# Fitting a nanobody to a YgiT-type zinc finger protein

This site posed a problem of mixed chemistry: nonpolar side chains, which favor burial, lay among acidic ones, which are costly to bury without a polar partner. It spanned strands, loops and a helical stretch of the target, a bacterial YgiT-type zinc finger domain-containing protein. The binder was a 124-residue nanobody.

Target sequence: MKCHICGGEVKVATSDMPFKLEANRIVIFKNLPVLQCGQCGEYLIEDPVMARVEEMLDRIDASAELEIVRYAA

Starting nanobody: QVQLVESGGGSVQAGGSLRLSCAASGSIRLFFGKAWFRQAPGKGREGVAVIKNDGSTEDAVKGRFTISQDNAKNTLYLQMNSLKPEDTAMYYCAAARSFGPGRNYFSAARYRYWGQGTQVTVSS

Modelled complex:
């Protein structure tokens, strides 16, 4: 698989990814599936993973300003 | 999958204002970069305003354009003020699902998703 930024090889990995949703709200997804380019270091997140992230966010109570959740496919 | 659709283009006299809209099919807050680009006939695409991954914004037209987003409506906006004939171009919204150590949000290569464009014409 090729990086769309630099054309380098991408590798499957996981990352603990913070998402800043509103001015005062952060959700950190642990073990988020990512692709990472070994040449330029760019992280890429595929559409199905982001769709799952969106589904999980709909179920998370927005009352807390910081939450840490584990990604679950 | 991700679809971006621009609207709000049109004709305006120099000195006027326009507001462009870009409707997104997914949650706009989940893109790591959002931008407006433009392309005049016979020229390359150039970035004109960006929202970076940290939420900060920057424009390339000396403060005349303001980029913003409305998460509830899944819409990206470009407010264009003090328009000049040289702003005449096809305007495109763009979005990224990647991020990294590269710092140039005005590079078209960063953006994987593109709209079809909306024409802005500024007459003197």
């Amino acid at each position: 698989m090729k990086c769309h930024i630099c054309g380098g090889e991408v590798k499957v990995a996981t990352s603990d990814m913070p998402f800043k949703l509103e001015a005062n709200r952060i959700v950190i997804f642990k073990n988020l599936p990512v692709l990472q380019c070994g040449q330029c270091g760019e992280y890429l997140i595929e559409d199905p993973v982001m769709a799952r992230v969106e589904e999980m966010l709909d179920r998370i109570d927005a009352s807390a300003e910081l939450e840490i959740v584990r990604y679950a496919a | 999958q991700v679809q971006l659709v621009e609207s709000g283009g049109g004709s305006v006299q120099a000195g006027g204002s326009l507001r462009l809209s870009c409707a997104a099919s997914g949650s706009i807050r989940l893109f790591f970069g959002k931008a407006w680009f433009r392309q005049a006939p016979g020229k390359g695409r150039e970035g004109v305003a960006v929202i970076k991954n940290d939420g900060s914004t920057e424009d390339a037209v000396k403060g005349r354009f303001t980029i913003s987003q409305d998460n509830a409506k899944n819409t990206l906006y470009l407010q264009m003020n003090s328009l000049k004939p040289e702003d005449t171009a096809m305007y495109y919204c763009a979005a990224a699902r990647s991020f990294g150590p590269g710092r140039n949000y005005f590079s078209a290569a960063r953006y994987r998703y593109w709209g079809q464009g909306t024409q802005v014409t500024v007459s003197s």

All structures and binding changes described here were computed by a model that scored predicted interfaces, and none was measured. Numbering runs sequentially along each chain, without an antibody numbering scheme, and CDR1 to CDR3 are the nanobody's binding loops. Each variant was compared with the parent sequence, the best design up to that point. Every replacement was made in the binder.

## Isoleucine in place of Ser27, leucine in place of Phe99

This variant was inferior by the score and had no reliable pose. In the parent sequence, Ser27 in CDR1 hydrogen-bonded to target Glu54, while Phe99 in CDR3 lay against target Met17 and Tyr43. Isoleucine lacks serine's hydroxyl and leucine is smaller than phenylalanine, so either replacement could have been responsible.

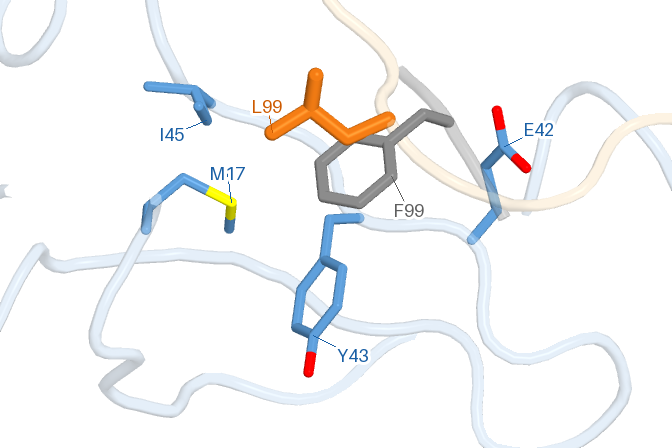
Leucine in place of Phe99 near target Met17, Glu42, Tyr43 and Ile45, with the old side chain gray, the new one orange and target residues blue. In every panel, a dashed line is a polar contact in that particular model; the description keeps to bonds found in a majority of the models.

## Tyrosine in place of Arg29, valine in place of Ser98

The pair was predicted to be harmful, and the model could not place the binder with confidence. Arg29 in CDR1 had formed a salt bridge with target Glu22, and Ser98 in CDR3 a hydrogen bond with target Glu42. Tyrosine carries no charge and valine no hydroxyl, so two acids may have lost their partners.

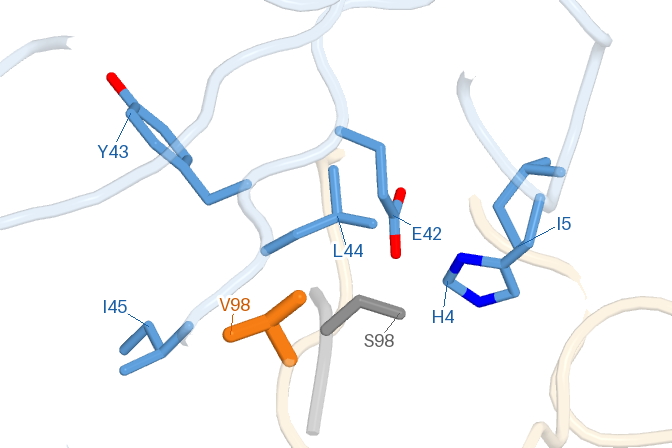
Valine in place of Ser98, laid onto the parent's pose, with target His4, Ile5, Glu42 and Leu44.

## Histidine in place of Ser27

This replacement was predicted to be harmless but no improvement, and serine stayed. Histidine gave up the hydrogen bond to target Glu54, rested against that residue instead, and bonded to target Asp58. One polar contact apparently substituted for another.

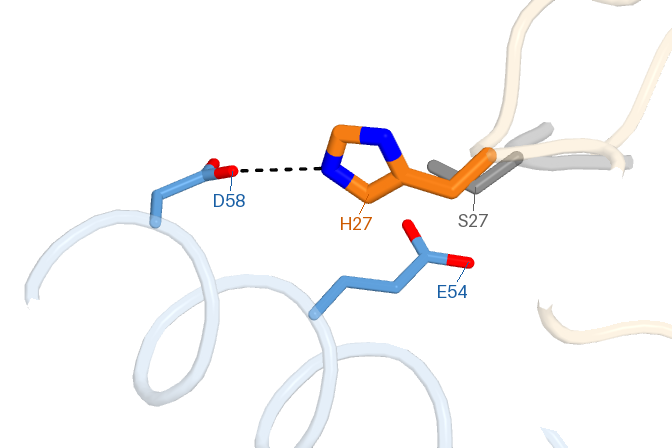
Histidine in place of Ser27 beside target Glu54 and Asp58.

## Methionine in place of Ser98, threonine in place of Ala109

By the score, this CDR3 variant was inferior. Ser98 had nestled against target Glu42 and Leu44, whereas Ala109 only grazed target His4 and Ile5. Methionine could not supply serine's hydrogen bond, a plausible cost, but no dependable pose emerged to test that explanation.

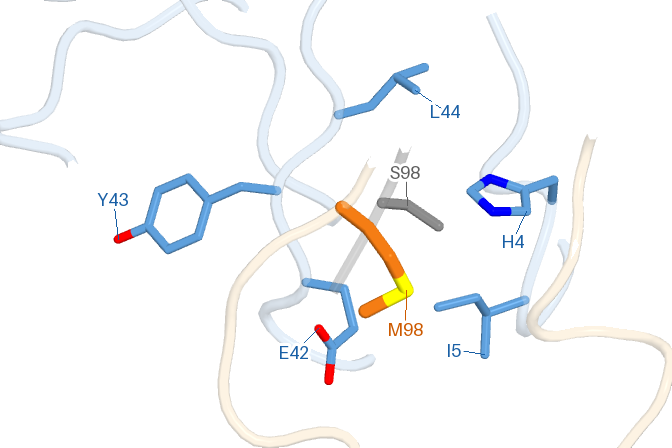
Methionine in place of Ser98 among target His4, Ile5, Glu42, Tyr43 and Leu44.

## Asparagine in place of Gly102, glutamine in place of Arg112

These CDR3 replacements were superior by the score and entered the parent sequence. Gly102 had made no lasting contact, but asparagine reached target Ile5. Arg112 had only brushed target His4 and Leu44, whereas glutamine packed against both and hydrogen-bonded to His4. The shorter, neutral amide probably fitted better, although the credit could not be divided between the two positions.

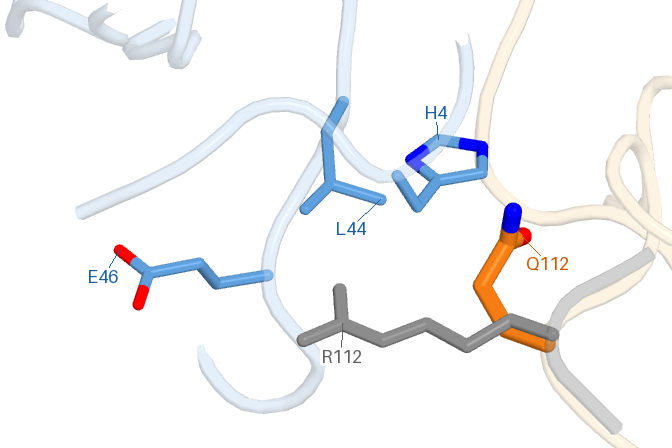
Glutamine in place of Arg112 near target His4, Leu44 and Glu46.

## Isoleucine in place of Gln112, lysine in place of Tyr113

Together these were predicted to be harmful. Isoleucine still touched target His4 but lost glutamine's hydrogen bond and its contact with target Leu44. Lysine turned tyrosine's hydrogen bond with target Asp47 into a salt bridge. Elsewhere, the backbone of binder Arg110 bonded to His4, and binder Leu30 left target Phe19. The new polar contacts evidently did not offset the losses.

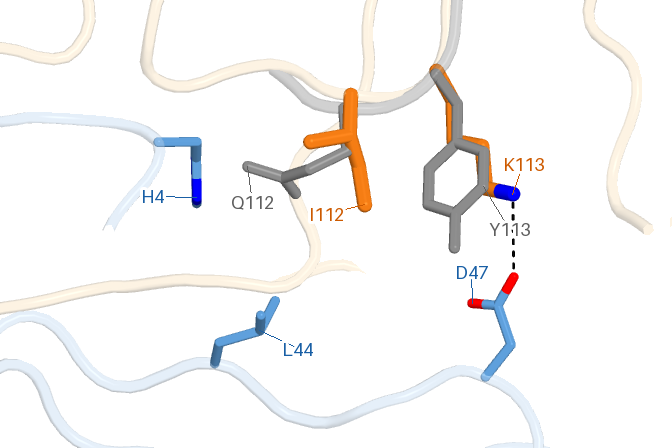
Isoleucine in place of Gln112 and lysine in place of Tyr113, with target His4, Leu44 and Asp47.

## Arginine in place of Pro101, tryptophan in place of Gln112

The score rated this variant inferior. Pro101 had sat against target Gly41, but arginine merely skimmed target Glu42 despite their opposite charges. Tryptophan touched target His4 without retaining glutamine's hydrogen bond or its contact with target Leu44, and binder Arg97 came away from target Met50. Larger side chains had yielded less contact.

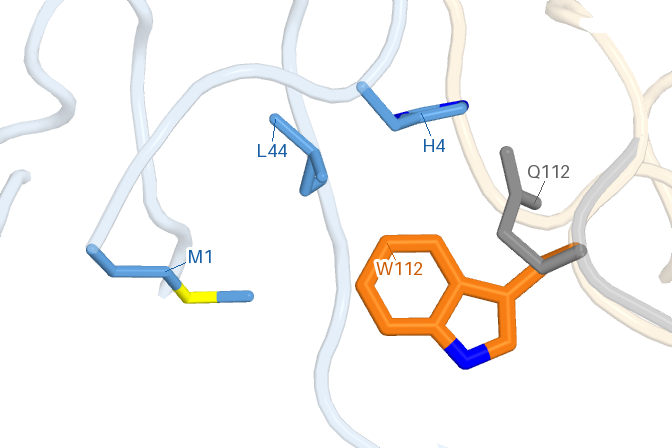
Tryptophan in place of Gln112 near target Met1, His4 and Leu44.

## Methionine in place of Ser98, leucine in place of Arg110

This combination was predicted to be harmful. Methionine added packing on target Ile5 but lost serine's hydrogen bonds to target His4 and Glu42, while leucine removed Arg110's salt bridge to Glu42. Binder Phe99 also lost its backbone bond to that acid, Gln112 its bond to His4, and Leu30 its contact with target Phe19. Stripping polar partners from Glu42 was a likely cost.

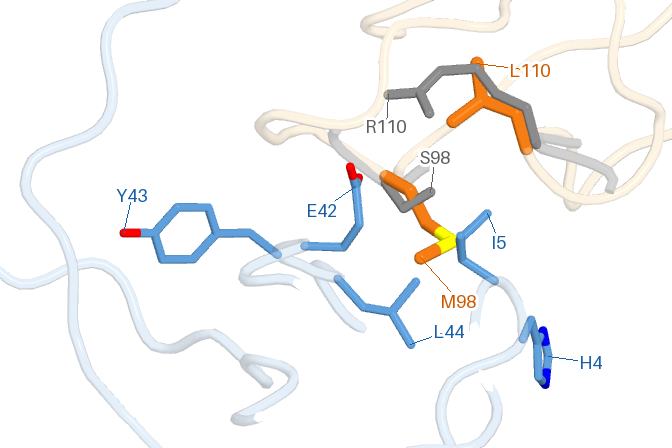
Methionine in place of Ser98 and leucine in place of Arg110, with target His4, Ile5, Glu42, Tyr43 and Leu44.

## Lysine in place of Gly100, histidine in place of Asn102

The variant was far inferior by the score, and its pose was unresolved. Gly100 had bonded through its backbone to target Glu42, and Asn102 had touched target Ile5. Glycine permits backbone angles that other residues resist, so lysine may have distorted CDR3, though histidine could also have contributed.

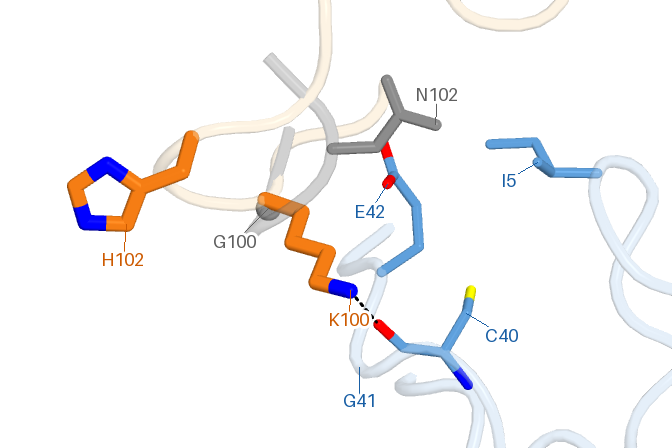
Lysine in place of Gly100 and histidine in place of Asn102, near target Ile5, Cys40, Gly41 and Glu42.

## Isoleucine in place of Phe32, phenylalanine in place of Tyr113

These replacements were predicted to be very harmful, with no trustworthy pose. Phe32 in CDR1 had covered target Phe19 and Ile45, a nonpolar patch that the smaller isoleucine might not span. At position 113, phenylalanine lacked the hydroxyl that had bonded to target Asp47.

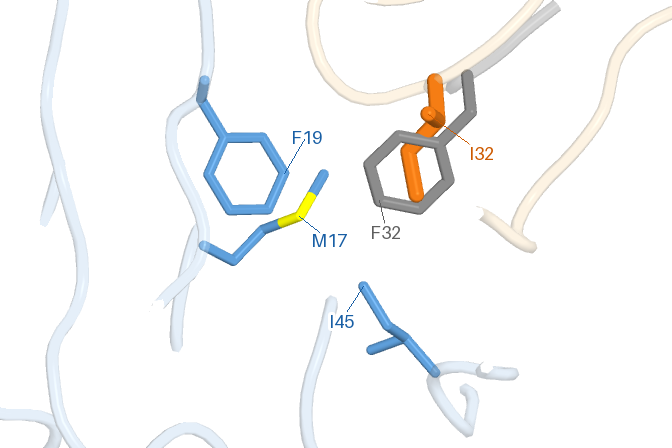
Isoleucine in place of Phe32 near target Met17, Phe19 and Ile45.

## Lysine in place of Arg29, threonine in place of Arg110

This variant scored as inferior. Lysine kept arginine's contact with target Leu21 and no longer crowded the like charge of target Arg25. Threonine, however, only brushed target Ile5, and the salt bridge from position 110 to target Glu42 was gone. That loss was the likelier explanation.

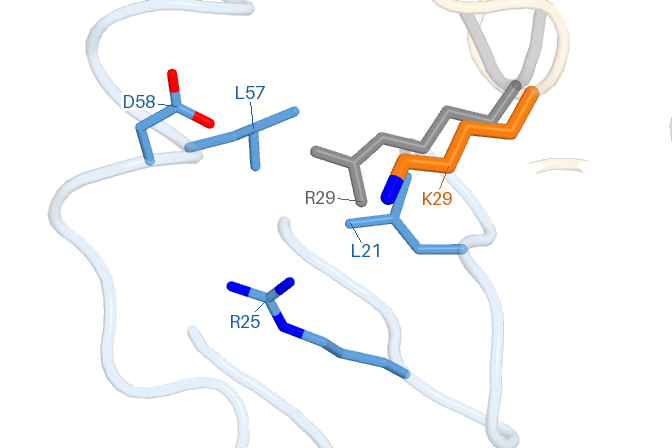
Lysine in place of Arg29 among target Leu21, Arg25, Leu57 and Asp58.

## Serine in place of Ala109

The score was essentially unchanged, and alanine was retained. Both side chains made only glancing contact with target His4 and Ile5, so the hydroxyl apparently found little to do. Binder Leu30 shifted from target Met50 to Val53, and binder Arg97 added a hydrogen bond to the backbone of target Ile45, without net benefit.

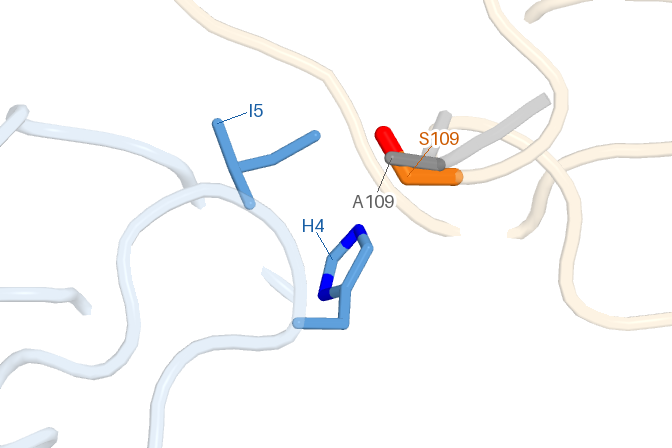
Serine in place of Ala109 beside target His4 and Ile5.

## Serine in place of Ile28, lysine in place of Ala109

The pair was predicted to be helpful, and both were carried forward. Ile28 had made no stable contact, and serine just reached target Glu54; lysine remained as peripheral as alanine. Glu54 exchanged its hydrogen bond with binder Ser27 for one with the backbone of binder Arg29, which also moved clear of target Arg25. CDR1 may have settled more favorably, but the new side chains' own contacts explained little.

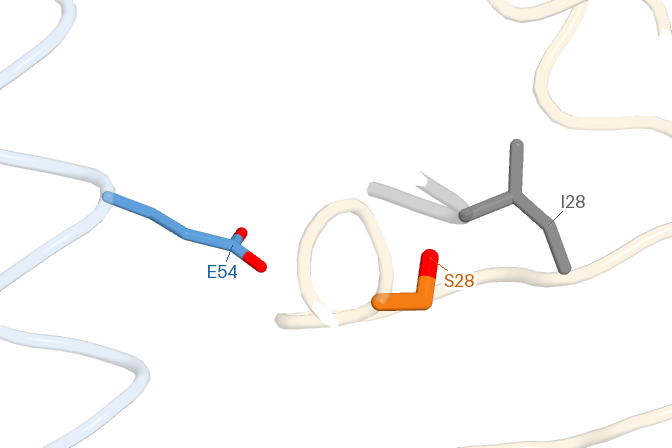
Serine in place of Ile28 near target Glu54, with the old binder laid onto the new pose.

## Tyrosine in place of Leu30, lysine in place of Ser98

By the score, this variant was markedly inferior. Tyrosine extended leucine's packing on target Phe19, Met50 and Glu54 to Leu21 and Leu57, but the backbone bond to Glu54 disappeared and binder Phe32 left Phe19. Lysine lost serine's contacts with target His4 and Leu44. Although binder Pro101 and Asn102 now touched target Glu42, binder Arg110 lost its salt bridge there and Gln112 its bond to His4. The added bulk seemed to have displaced both loops.

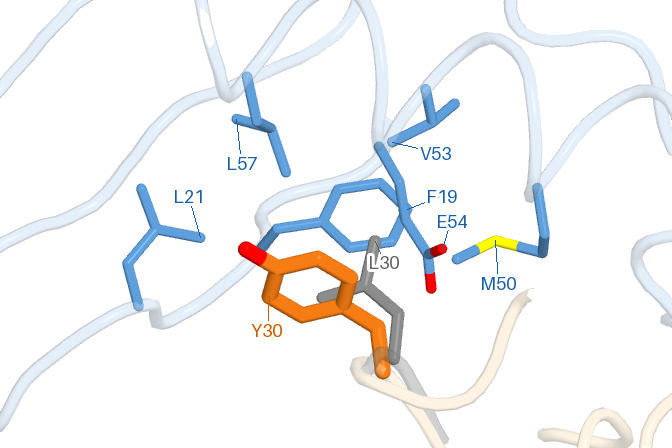
Tyrosine in place of Leu30 among target Phe19, Leu21, Met50, Val53, Glu54 and Leu57.

## Threonine in place of Arg29, isoleucine in place of Phe99

This variant was superior by the score and became the parent sequence. Threonine preserved the backbone bond to target Glu54, which needed no arginine side chain. Isoleucine kept the backbone bonds to target Glu42 and Tyr43 and regained packing on target Met17, which Phe99 had by then lost. Both new residues branch at the beta carbon and favor an extended backbone, which may have suited the pairing with the target's strand at position 99. Neither was tested alone.

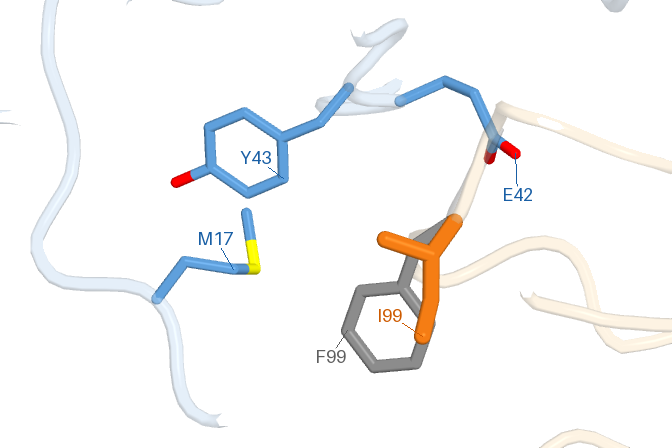
Isoleucine in place of Phe99 beside target Met17, Glu42 and Tyr43.

## Alanine in place of Gly33

This single CDR1 replacement was predicted to be helpful and was kept. Neither residue made steady contact with the target. However, binder Leu30 gained packing on target Glu54, and binder Asp54 in CDR2 now lay against target Lys20, the two backbones hydrogen-bonded. The methyl group probably acted indirectly, by restricting the backbone or filling space within the nanobody.

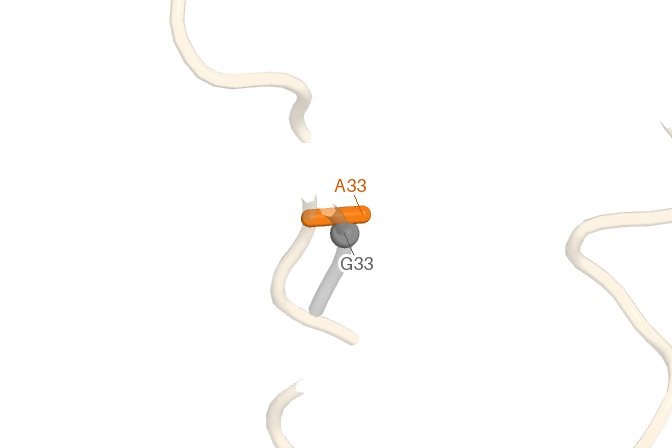
Alanine in place of Gly33, with no target residue close enough to be drawn.

## Serine in place of Phe32, leucine in place of Ile99

The model predicted this pair to be strongly harmful. Serine abandoned phenylalanine's contacts with target Phe19, Ile45 and Met50, and binder Leu30 also left Phe19. Leucine kept target Met17 and the backbone pairing with Tyr43, but lost the packing on Tyr43 and the bond to target Glu42. Binder Ser98 also let go of Glu42, while Pro101 and Asn102 moved onto it. Uncovering the nonpolar patch was probably costly, though leucine's share was unknown.

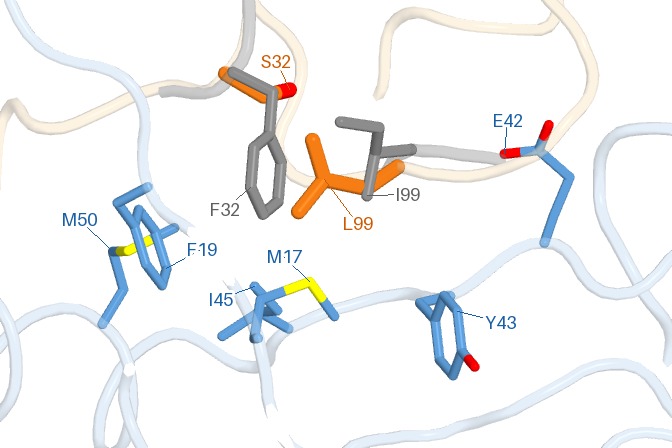
Leucine in place of Ile99 and serine in place of Phe32, with target Met17, Phe19, Glu42, Tyr43, Ile45 and Met50.

## What the predictions favored

The best design carried Ser28, Thr29, Ala33, Ile99, Asn102, Lys109 and Gln112. It was far superior to the starting nanobody by the score, and its interface was predicted with confidence.

Final sequence: QVQLVESGGGSVQAGGSLRLSCAASGSSTLFFAKAWFRQAPGKGREGVAVIKNDGSTEDAVKGRFTISQDNAKNTLYLQMNSLKPEDTAMYYCAAARSIGPNRNYFSAKRYQYWGQGTQVTVSS

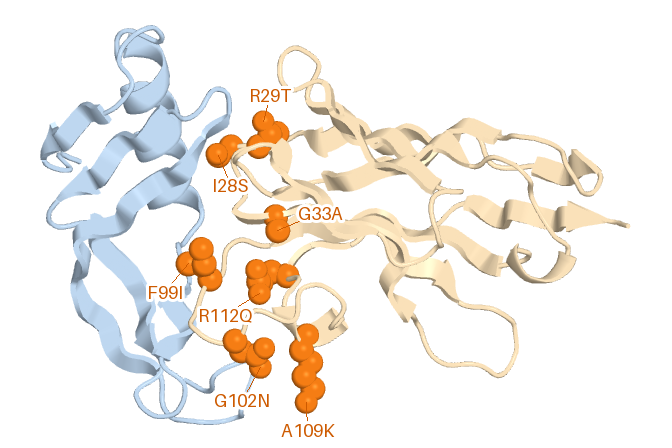
The final complex, with the target pale blue, the binder pale orange and side chains that differ from the start as orange spheres.

The predictions favored a nonpolar center, with binder Leu30 and an aromatic Phe32 covering target Phe19 and Met50, and Phe32 also reaching Ile45. Beside it, the backbones of binder Arg97 and Ile99 paired with target Ile45 and Tyr43, while the branched Ile99 side chain packed on Met17 and Tyr43. Binder Pro101 rested on target Gly41, Gln112 on Leu44 and Asp54 on Lys20.

The target's acids were best served by polar partners. Glu42 took a small hydroxyl from binder Ser98, a positive charge from Arg110 and backbone bonds from Ile99 and Gly100. Asp47 paired with binder Arg97 and the Tyr113 hydroxyl, Glu54 with binder Ser28 and the Thr29 backbone, and Glu22 with the framework's Gln69. Binder positions 27 and 109 tolerated some variation, and alanine was preferred to glycine at 33.

The predictions argued against shrinking Phe32, enlarging Leu30 or Gly100, putting nonpolar or long side chains at 98, removing the charge at 110, and placing hydrophobic bulk at 112. Those warnings all came from paired replacements, so each was an inference about what to avoid.